# Mutating an antibody Fv against a RelE/ParE family toxin

The target was a type II toxin-antitoxin system RelE/ParE family toxin from the Rhizobium/Agrobacterium group.

Target sequence: MIVIIKPAARSDILRQVDYYGGIGLRDIGERFLVSVQSSIDVLTTAPLGGSPRYFADEELLGLRSWPVKSFEAFRIYYIPQDDRLIVVRVLHGRRDVEGIFDEDPDADH

Starting Fv, numbered sequentially along each chain: VH: EVQLVESGGGLVKPGGSLRLSCAASGFTFSNHHMNWVRQAPGKGLEWVGRIGTKYSGNPTDYAAPVKGRFTISRDDSKNTLYLQMNSLKSEDTAVYYCTTFPSALIDDNDSDYWGQGTLVTVSS VL: QSVLTQPPSVSGAPGQRVTISCTGSSSNIGGGRRVYWYQQLPGTAPKLIIYGKGKRASGVPDRFSASKSGPSASLAITGLQAEDEADYYCQSRPGSPRGPAVFGTGTKVTVL

Co-folded model of the target and the binder:
């Protein structure tokens, strides 16, 4: 299964790693990156394991969320396909996630 | 090359049934939500219905005029989309297209795909 | 099911600008639904020209653009050319992962 990390998800991950580095927690930032990768690896073997999520745009039909291992306040938002796993966003679970997806379902900022 | 080829159209009497097929090639059919769109001769486009991917649970949605009479299905192993039409009425007379709608989120390709259509004529 | 109303026809001379309106409701276009635009040349299947947040489909010239405000959307064609003579349809996408996509009534563009 091929993993496609959308630009907005890449930015989400890097922003969080940079946040940890900027407050003197570079080792935690490295663990966050490893945990995101490990969580994605689990999803490639069990793509229907995440919780279904429903937002306004039909293009998000099939969207699921999965917690980041060891950083469970963060969730990976993804769409499984036959030959690929599309990682759309990686967001803190209590951010205005509904606003983020409802305003711009492309979410590739 | 991407192709969508509709078949199974023809002349049928009111109250009759017909099954349309749409054969897909040149892309990963199982990754796409699929749609049926119809166009009565000399008229505009009308969305008929959609079936989602197996990863979304194959949900179906229908336009109000056909709900309860039409059933959309798919066979991903045969790359084929189906439309079962029951209790046909004269207002169902149209060219029927199978199509994908583009999705920048799912597909790196910003093109839609359409078949050439198959004519269904409902007349006594 | 909702109706998206378009003018039956618009016309312009070569090189001019034409606009095509597409009017829905606050629960449709005004509810934040995306609006796609299709071109249908005589005797052919429709082809997408505008999708997403107003992005032009592959091969569509930059003289095509779209906008949306409240319950209405608009397609603009500048530098009108003879090959632009076609039927044009707006389409609202579903406001949820389930639900109908709705085509507008269609507009014939005539190049004078």
């Amino acid at each position: 299964m091929i993993v496609i990390i959308k630009p907005a998800a890449r930015s989400d991950i890097l922003r969080q790693v940079d946040y940890y580095g900027g407050i003197g927690l570079r080792d935690i930032g490295e663990r966050f990156l490893v945990s995101v990768q490990s969580s994605i690896d689990v999803l490639t073997t069990a793509p229907l394991g995440g919780s279904p999520r429903y937002f306004a745009d039909e293009e998000l039909l099939g969207l699921r969320s999965w917690p980041v291992k060891s950083f469970e306040a963060f969730r990976i938002y993804y769409i499984p396909q036959d030959d690929r796993l599309i990682v759309v966003r990686v967001l803190h679970g209590r951010r205005d996630v509904e606003g983020i997806f409802d305003e711009d379902p492309d979410a590739d900022h | 090359e991407v192709q969508l080829v509709e078949s199974g159209g023809g002349l049928v009497k009111p109250g009759g049934s017909l099954r349309l097929s749409c054969a897909a090639s040149g892309f990963t059919f199982s990754n796409h939500h699929m749609n049926w769109v119809r166009q009565a001769p000399g008229k505009g486009l009308e969305w008929v219905g959609r079936i989602g991917t197996k990863y979304s649970g194959n949900p179906t949605d229908y336009a109000a005029p056909v709900k309860g009479r039409f059933t959309i299905s798919r066979d991903d192993s045969k790359n084929t989309l189906y439309l079962q039409m029951n209790s046909l009425k004269s207002e169902d007379t149209a060219v029927y297209y199978c199509t994908t709608f583009p999705s920048a989120l799912i597909d790196d390709n910003d093109s839609d795909y359409w078949g050439q259509g198959t004519l269904v004529t409902v007349s006594s | 099911q909702s109706v998206l109303t378009q003018p039956p026809s618009v016309s312009g001379a070569p090189g001019q600008r034409v606009t095509i309106s597409c009017t829905g409701s606050s629960s449709n276009i005004g509810g934040g639904r995306r609006v796609y635009w299709y071109q249908q040349l005589p005797g052919t299947a429709p082809k997408l020209i505008i999708y997403g947040k107003g992005k032009r489909a592959s091969g569509v010239p930059d003289r095509f653009s779209a906008s949306k405000s409240g319950p209405s959307a608009s397609l603009a064609i500048t530098g009108l050319q003879a090959e632009d003579e076609a039927d044009y349809y707006c389409q609202s996408r579903p406001g949820s992962p389930r639900g109908p996509a709705v085509f507008g009534t269609g507009t014939k563009v005539t190049v004078l």

All structures and binding effects here were computed, and none was measured.

## Mutant 1

Y to H at position H:55, A to V at H:104 and L to G at H:105 ranked far worse than the starting design, the first baseline. (H: and L: mark the antibody's heavy and light chains; target residues have no prefix.) H:Y55, in CDR-H2, had lain against P80, Q81 and D82, hydrogen bonding to D82. In CDR-H3, the H:A104 backbone had bonded to K6, and H:L105 had touched D106. The mutant could not be placed reliably, leaving the cause open.

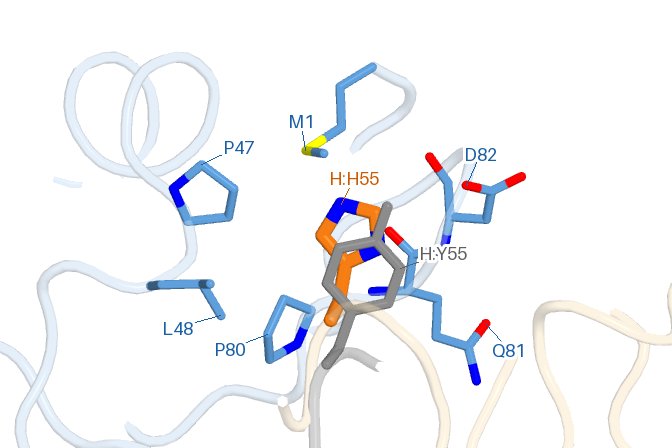
Y to H at H:55 near P80, Q81 and D82, with the old side chain gray, the new one orange and target residues blue. Only one of the repeated predictions is pictured each time, with dashes for its possible hydrogen bonds; some don't hold up in repeat predictions, and the text doesn't count them.

## Mutant 2

S to N at position L:96 left predicted affinity about level. Both small polar side chains only grazed F55 and A56, suggesting that this CDR-L3 position contributed little. Elsewhere, H:H33 gained a hydrogen bond to the L61 backbone while H:A104 lost its bond to K6.

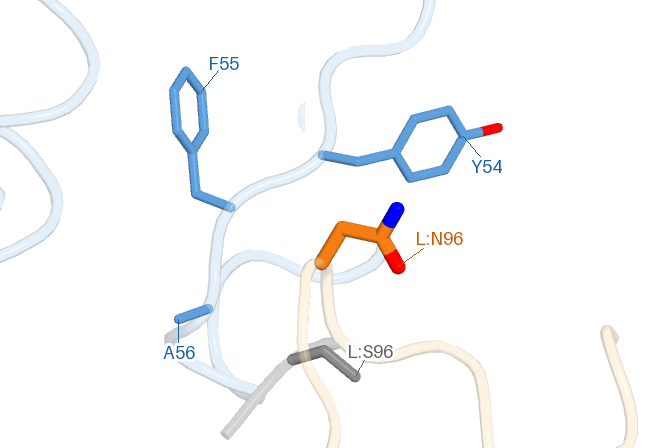
S to N at L:96, beside Y54, F55 and A56.

## Mutant 3

N to G at position H:31, L to F at H:105 and G to Y at L:95 brought a large predicted loss. H:N31, in CDR-H1, had touched Q81 and hydrogen bonded to D83 and the D82 backbone. Glycine has no amide to offer, and the other mutations added bulk, but no trustworthy pose emerged to show which mattered.

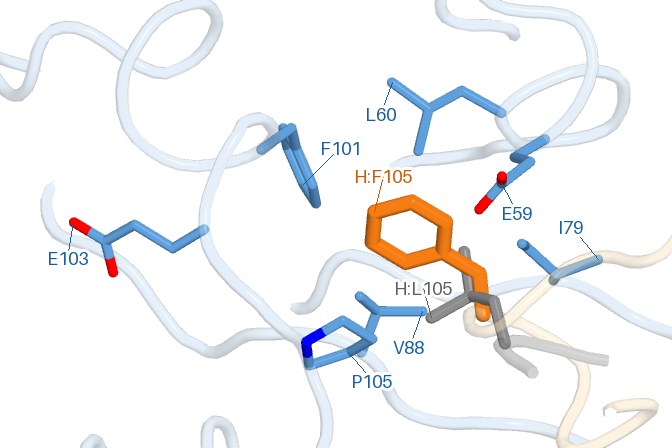
L to F at H:105, with E59, L60, I79 and V88.

## Mutant 4

S to F at position H:56, A to N at H:104 and K to Y at L:53 came out behind in the prediction. The binder shifted. H:F56 met P52, R53 and Y54 instead of L61, H:N104 skimmed E59, and L:Y53 reached F101, D104 and P105. The new contacts apparently failed to repay the loss of those that H:S30 and H:N31 had made with Q81 and D82.

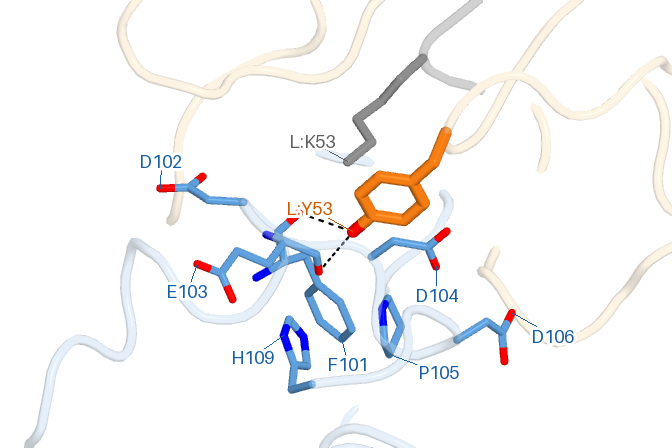
K to Y at L:53, near F101, D104 and P105.

## Mutant 5

S to A at position H:30 and Y to L at L:36 ranked about even with the baseline. Removing the serine hydroxyl removed its hydrogen bond to D82, while neither residue at L:36 touched the target consistently. In a shifted pose, H:N31 also lost hydrogen bonds, but H:F101 reached E59 and L:R34 gained contacts, perhaps compensating.

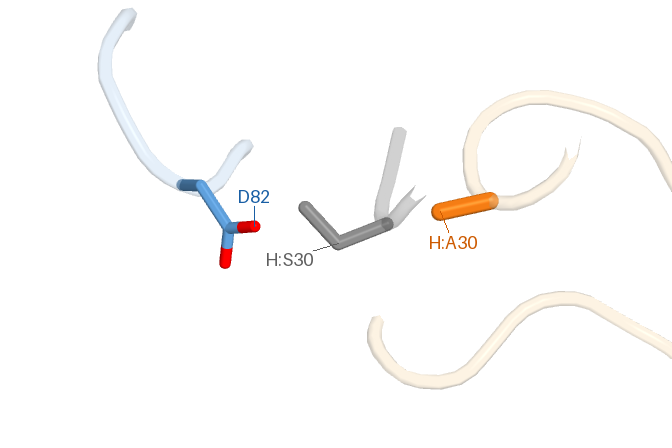
S to A at H:30, next to D82.

## Mutant 6

With Y to S at position H:55 and P to K at L:97, predicted affinity fell. Both original rings had covered target surface, the tyrosine along P80 to D82 and the proline against Y54, F55 and L61. Serine is much shorter, and lysine puts a charge by a hydrophobic patch. Either could have hurt, but the pose was too uncertain to tell.

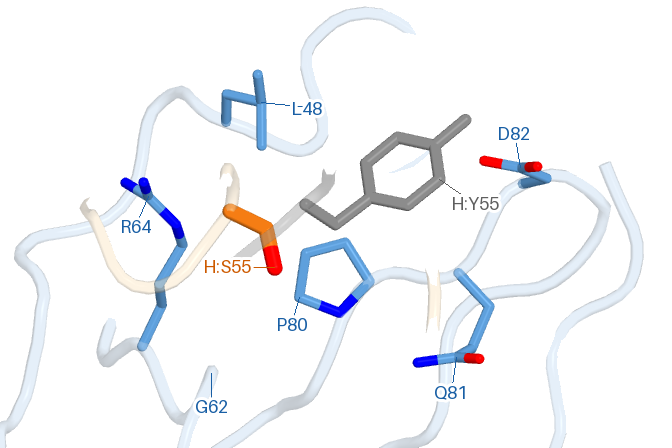
Y to S at H:55, with L48, R64 and P80 to D82.

## Mutant 7

D to G at position H:108, Y to E at L:36 and S to G at L:96 were together predicted to bind far worse. Only H:D108 had held a firm contact, a salt bridge with K6. Losing it while adding flexible glycines to CDR-H3 and CDR-L3 may have been costly, though the modelled placement was unreliable.

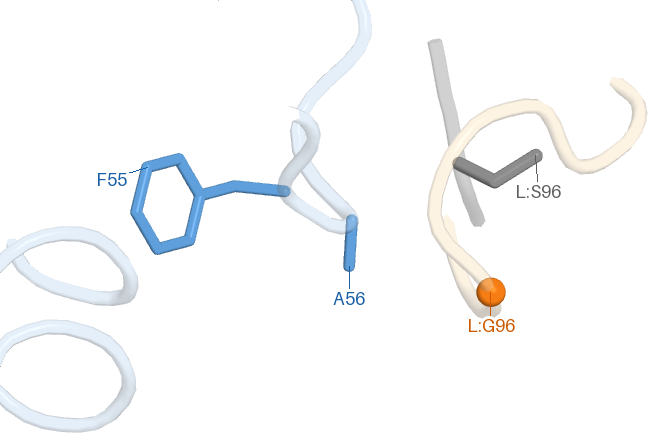
S to G at L:96, beside F55 and A56.

## Mutant 8

R to Y at position L:93 came out ahead in the prediction and became the baseline. The arginine, in CDR-L3, had formed a salt bridge with E58, whereas the tyrosine lay along A56, D57 and E58. E58 also found other partners, touching H:H33 and hydrogen bonding to H:N35. Broad ring contact, with polar neighbors satisfying the acid, seemed to suit this loop better than the original charge pair.

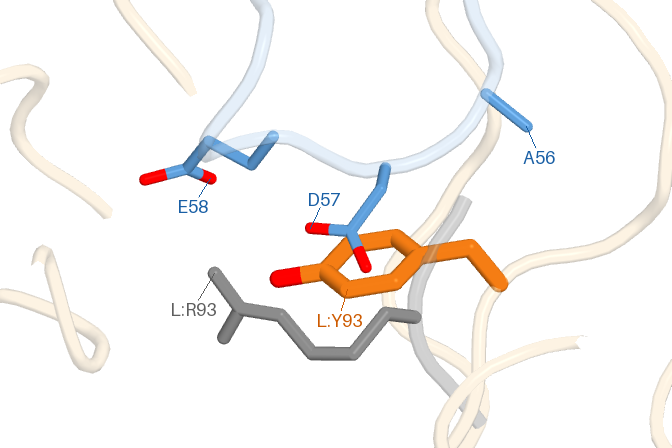
R to Y at L:93 by A56, D57 and E58, with the old binder laid onto the new pose.

## Mutant 9

N to R at position H:31, N to K at H:35 and K to R at L:53 ranked far below the new baseline. The new side chains formed salt bridges with D82, E58 and D102, respectively. However, H:R31 sat near the like-charged R84 and lacked asparagine's hydrogen bonds to D82 and D83, while H:H33 and H:R50 lost contact with E58. Repulsion and the cost of stripping water from charges may have outweighed the new pairs.

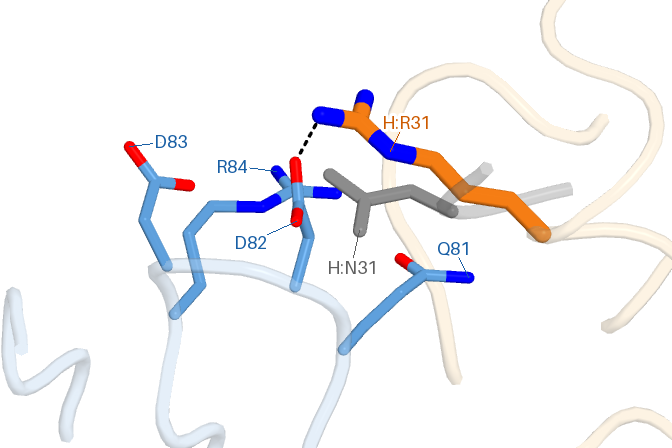
N to R at H:31, among Q81, D82, D83 and R84.

## Mutant 10

R to K at position H:50, Y to H at L:93 and G to T at L:99 lowered predicted affinity sharply. H:R50 had formed a salt bridge with E58, L:Y93 had covered A56 to E58, and L:G99 had brushed A56. All bordered the same target loop, so its fit may have suffered, but there was no dependable pose to check.

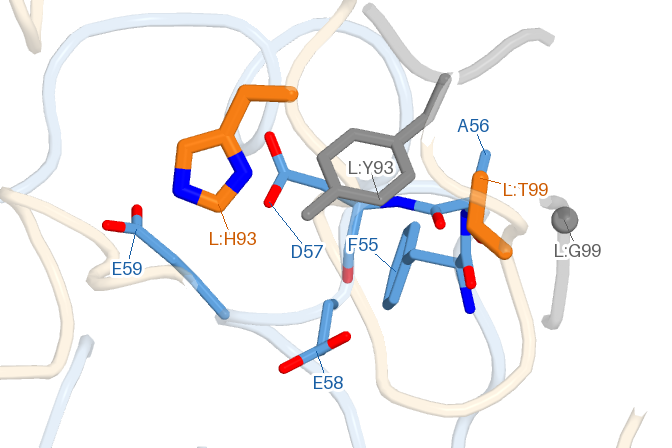
Y to H at L:93 and G to T at L:99 near F55 to E59, with the mutant laid onto the baseline pose.

## Mutant 11

G to L at position H:52 made little difference to the ranking and was not kept. Leucine rested against L61, which glycine had hardly reached, and H:Y55 gained contacts with L48 and R64. Meanwhile, H:P59 left L61, and H:H33 and H:R50 lost packing against E58, so the changes may have cancelled out.

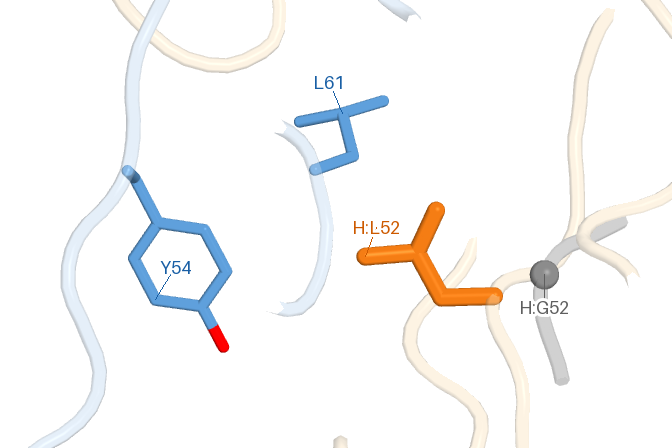
G to L at H:52, with Y54 and L61.

## Mutant 12

G to L at position H:52, S to A at H:56 and S to Y at H:103 gave a predicted gain, and all were carried forward. In a shifted pose, H:L52 again met L61, while H:A56 stayed peripheral. H:Y103 lay against E58 and L61, where serine had merely brushed E59. Since the leucine alone had been neutral, the gain probably needed at least one companion. The tyrosine, covering more of the hydrophobic L61, was a plausible but unproven contributor.

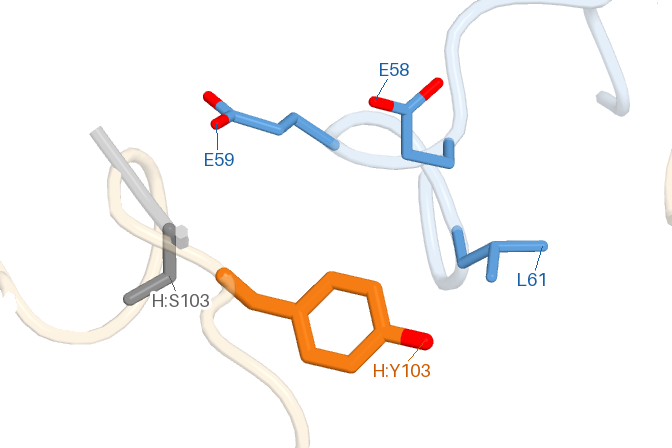
S to Y at H:103, with E58, E59 and L61.

## Mutant 13

P to I at position H:102 and I to V at H:106 raised predicted affinity, giving the next baseline. Neither residue at H:102 made lasting target contact. H:V106 kept isoleucine's contact with I79, reached I86 and bonded to R84 through its backbone. H:D108 switched its salt bridge from K6 to R84, and H:K54 lost its bridge to D82. The smaller side chain, the removal of a rigid proline, or both may have let CDR-H3 settle against the target's strands.

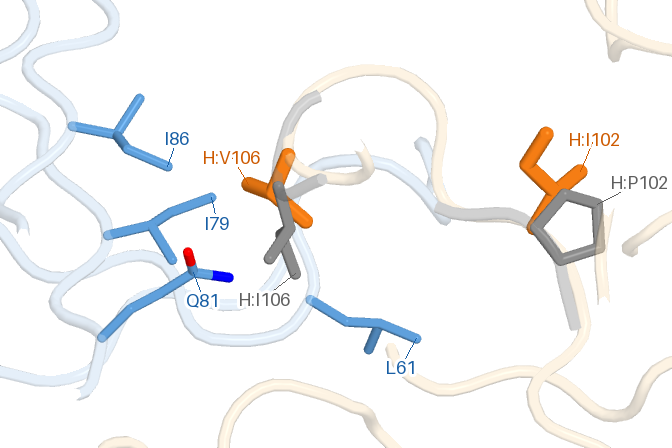
I to V at H:106 and P to I at H:102, with L61, I79, Q81 and I86.

## Mutant 14

H to R at position H:33 and Y to H at H:55 fell far behind in the prediction. H:R33 still touched L61 but lacked histidine's hydrogen bond to its backbone. H:H55 only skimmed L48, giving up tyrosine's contacts with R64 and P80 to D82. The binder shifted and H:N31 lost contacts with Q81 and D82, suggesting that this side of the interface had loosened.

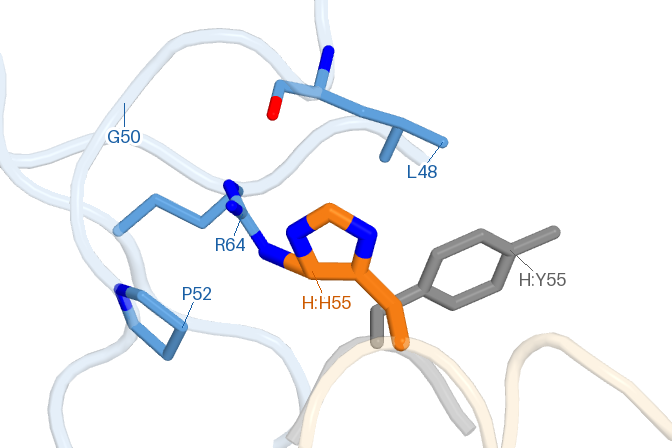
Y to H at H:55 near L48, G50, P52 and R64, with the old binder laid onto the new pose.

## Mutant 15

Y to I at position H:55 and Y to W at L:93 ranked much worse. Tryptophan preserved the contact with E58. Isoleucine found hydrophobic company in P47, L48 and P80 but lost Q81 and the hydrogen bonds to R64 and D82. That made H:55 the likelier cause, although neither mutation was tried alone.

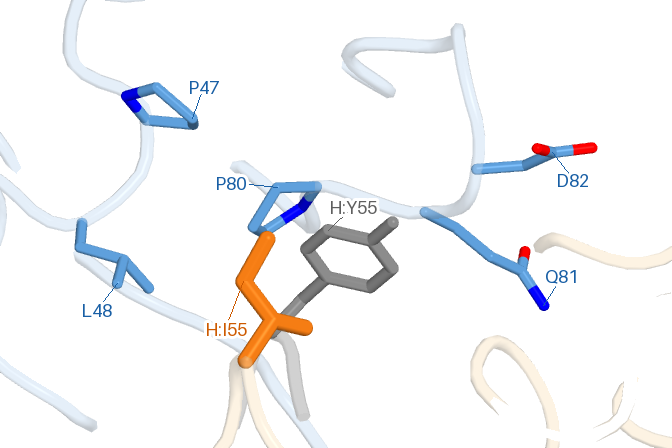
Y to I at H:55, with P47, L48 and P80 to D82.

## Mutant 16

Predicted affinity dropped steeply with Y to L at position H:55, R to P at L:34 and R to T at L:98. Besides the tyrosine's contacts, the baseline had salt bridges from L:R34, in CDR-L1, to D57, E58 and E59, and contact between L:R98 and Y54. Proline cannot pair with those acids, but with no credible pose the blame could not be divided.

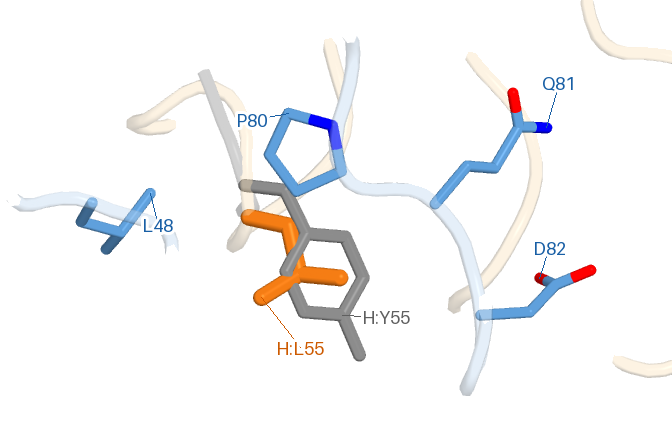
Y to L at H:55, with L48 and P80 to D82.

## Mutant 17

H to T at position H:33 was enough for a large predicted loss. Histidine had both leaned on L61 and hydrogen bonded to its backbone. The mutant's placement was uncertain, but threonine was probably too short to do both jobs, and the long arginine of mutant 14 had also missed that bond.

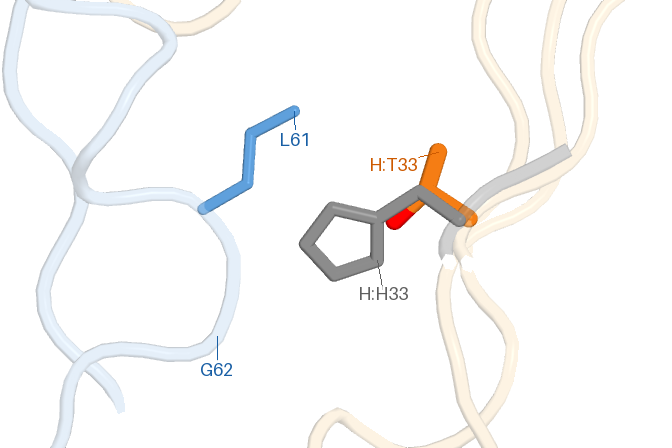
H to T at H:33, beside L61 and G62.

## What the predictions favored

Mutant 13 was the best design overall, ranking far above the start with a confidently modelled interface. It carried L:Y93, H:L52, H:A56, H:Y103, H:I102 and H:V106.

Final sequence: VH: EVQLVESGGGLVKPGGSLRLSCAASGFTFSNHHMNWVRQAPGKGLEWVGRILTKYAGNPTDYAAPVKGRFTISRDDSKNTLYLQMNSLKSEDTAVYYCTTFIYALVDDNDSDYWGQGTLVTVSS VL: QSVLTQPPSVSGAPGQRVTISCTGSSSNIGGGRRVYWYQQLPGTAPKLIIYGKGKRASGVPDRFSASKSGPSASLAITGLQAEDEADYYCQSYPGSPRGPAVFGTGTKVTVL

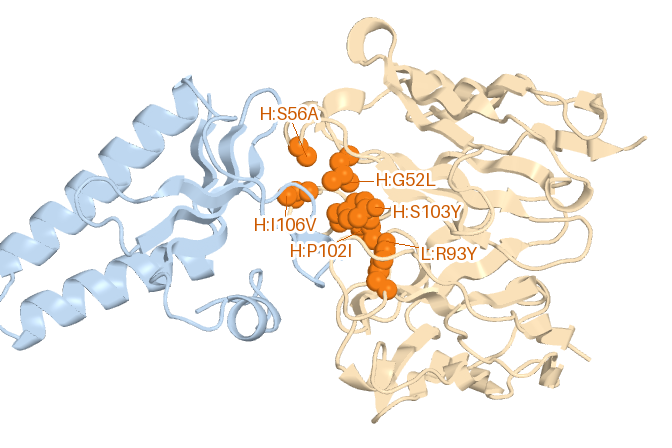
The final complex, with the target pale blue, the binder pale orange and side chains that differ from the start as orange spheres.

The predictions favored surrounding the target's L61 with rings and hydrophobic side chains, including H:L52 and H:Y103, while keeping histidine at H:33 to bond with its backbone. Along the acidic stretch from D57 to E59, they favored tyrosine over arginine at L:93, with L:R34 supplying positive charge. L:P97 covered the neighboring Y54 and F55.

Around P80 to D82, the best design kept the small polar H:N31 and the ring and hydroxyl of H:Y55. Every mutant replacing either ranked worse, though always with other mutations present. The strand residues I79, I86 and V88 were met by aliphatic H:V106 and H:L105, and R84 by acidic H:D108.

The predictions argued against replacing H:H33, trading H:Y55 for something smaller or purely hydrophobic, and piling on positive charge just to make salt bridges, particularly near R84.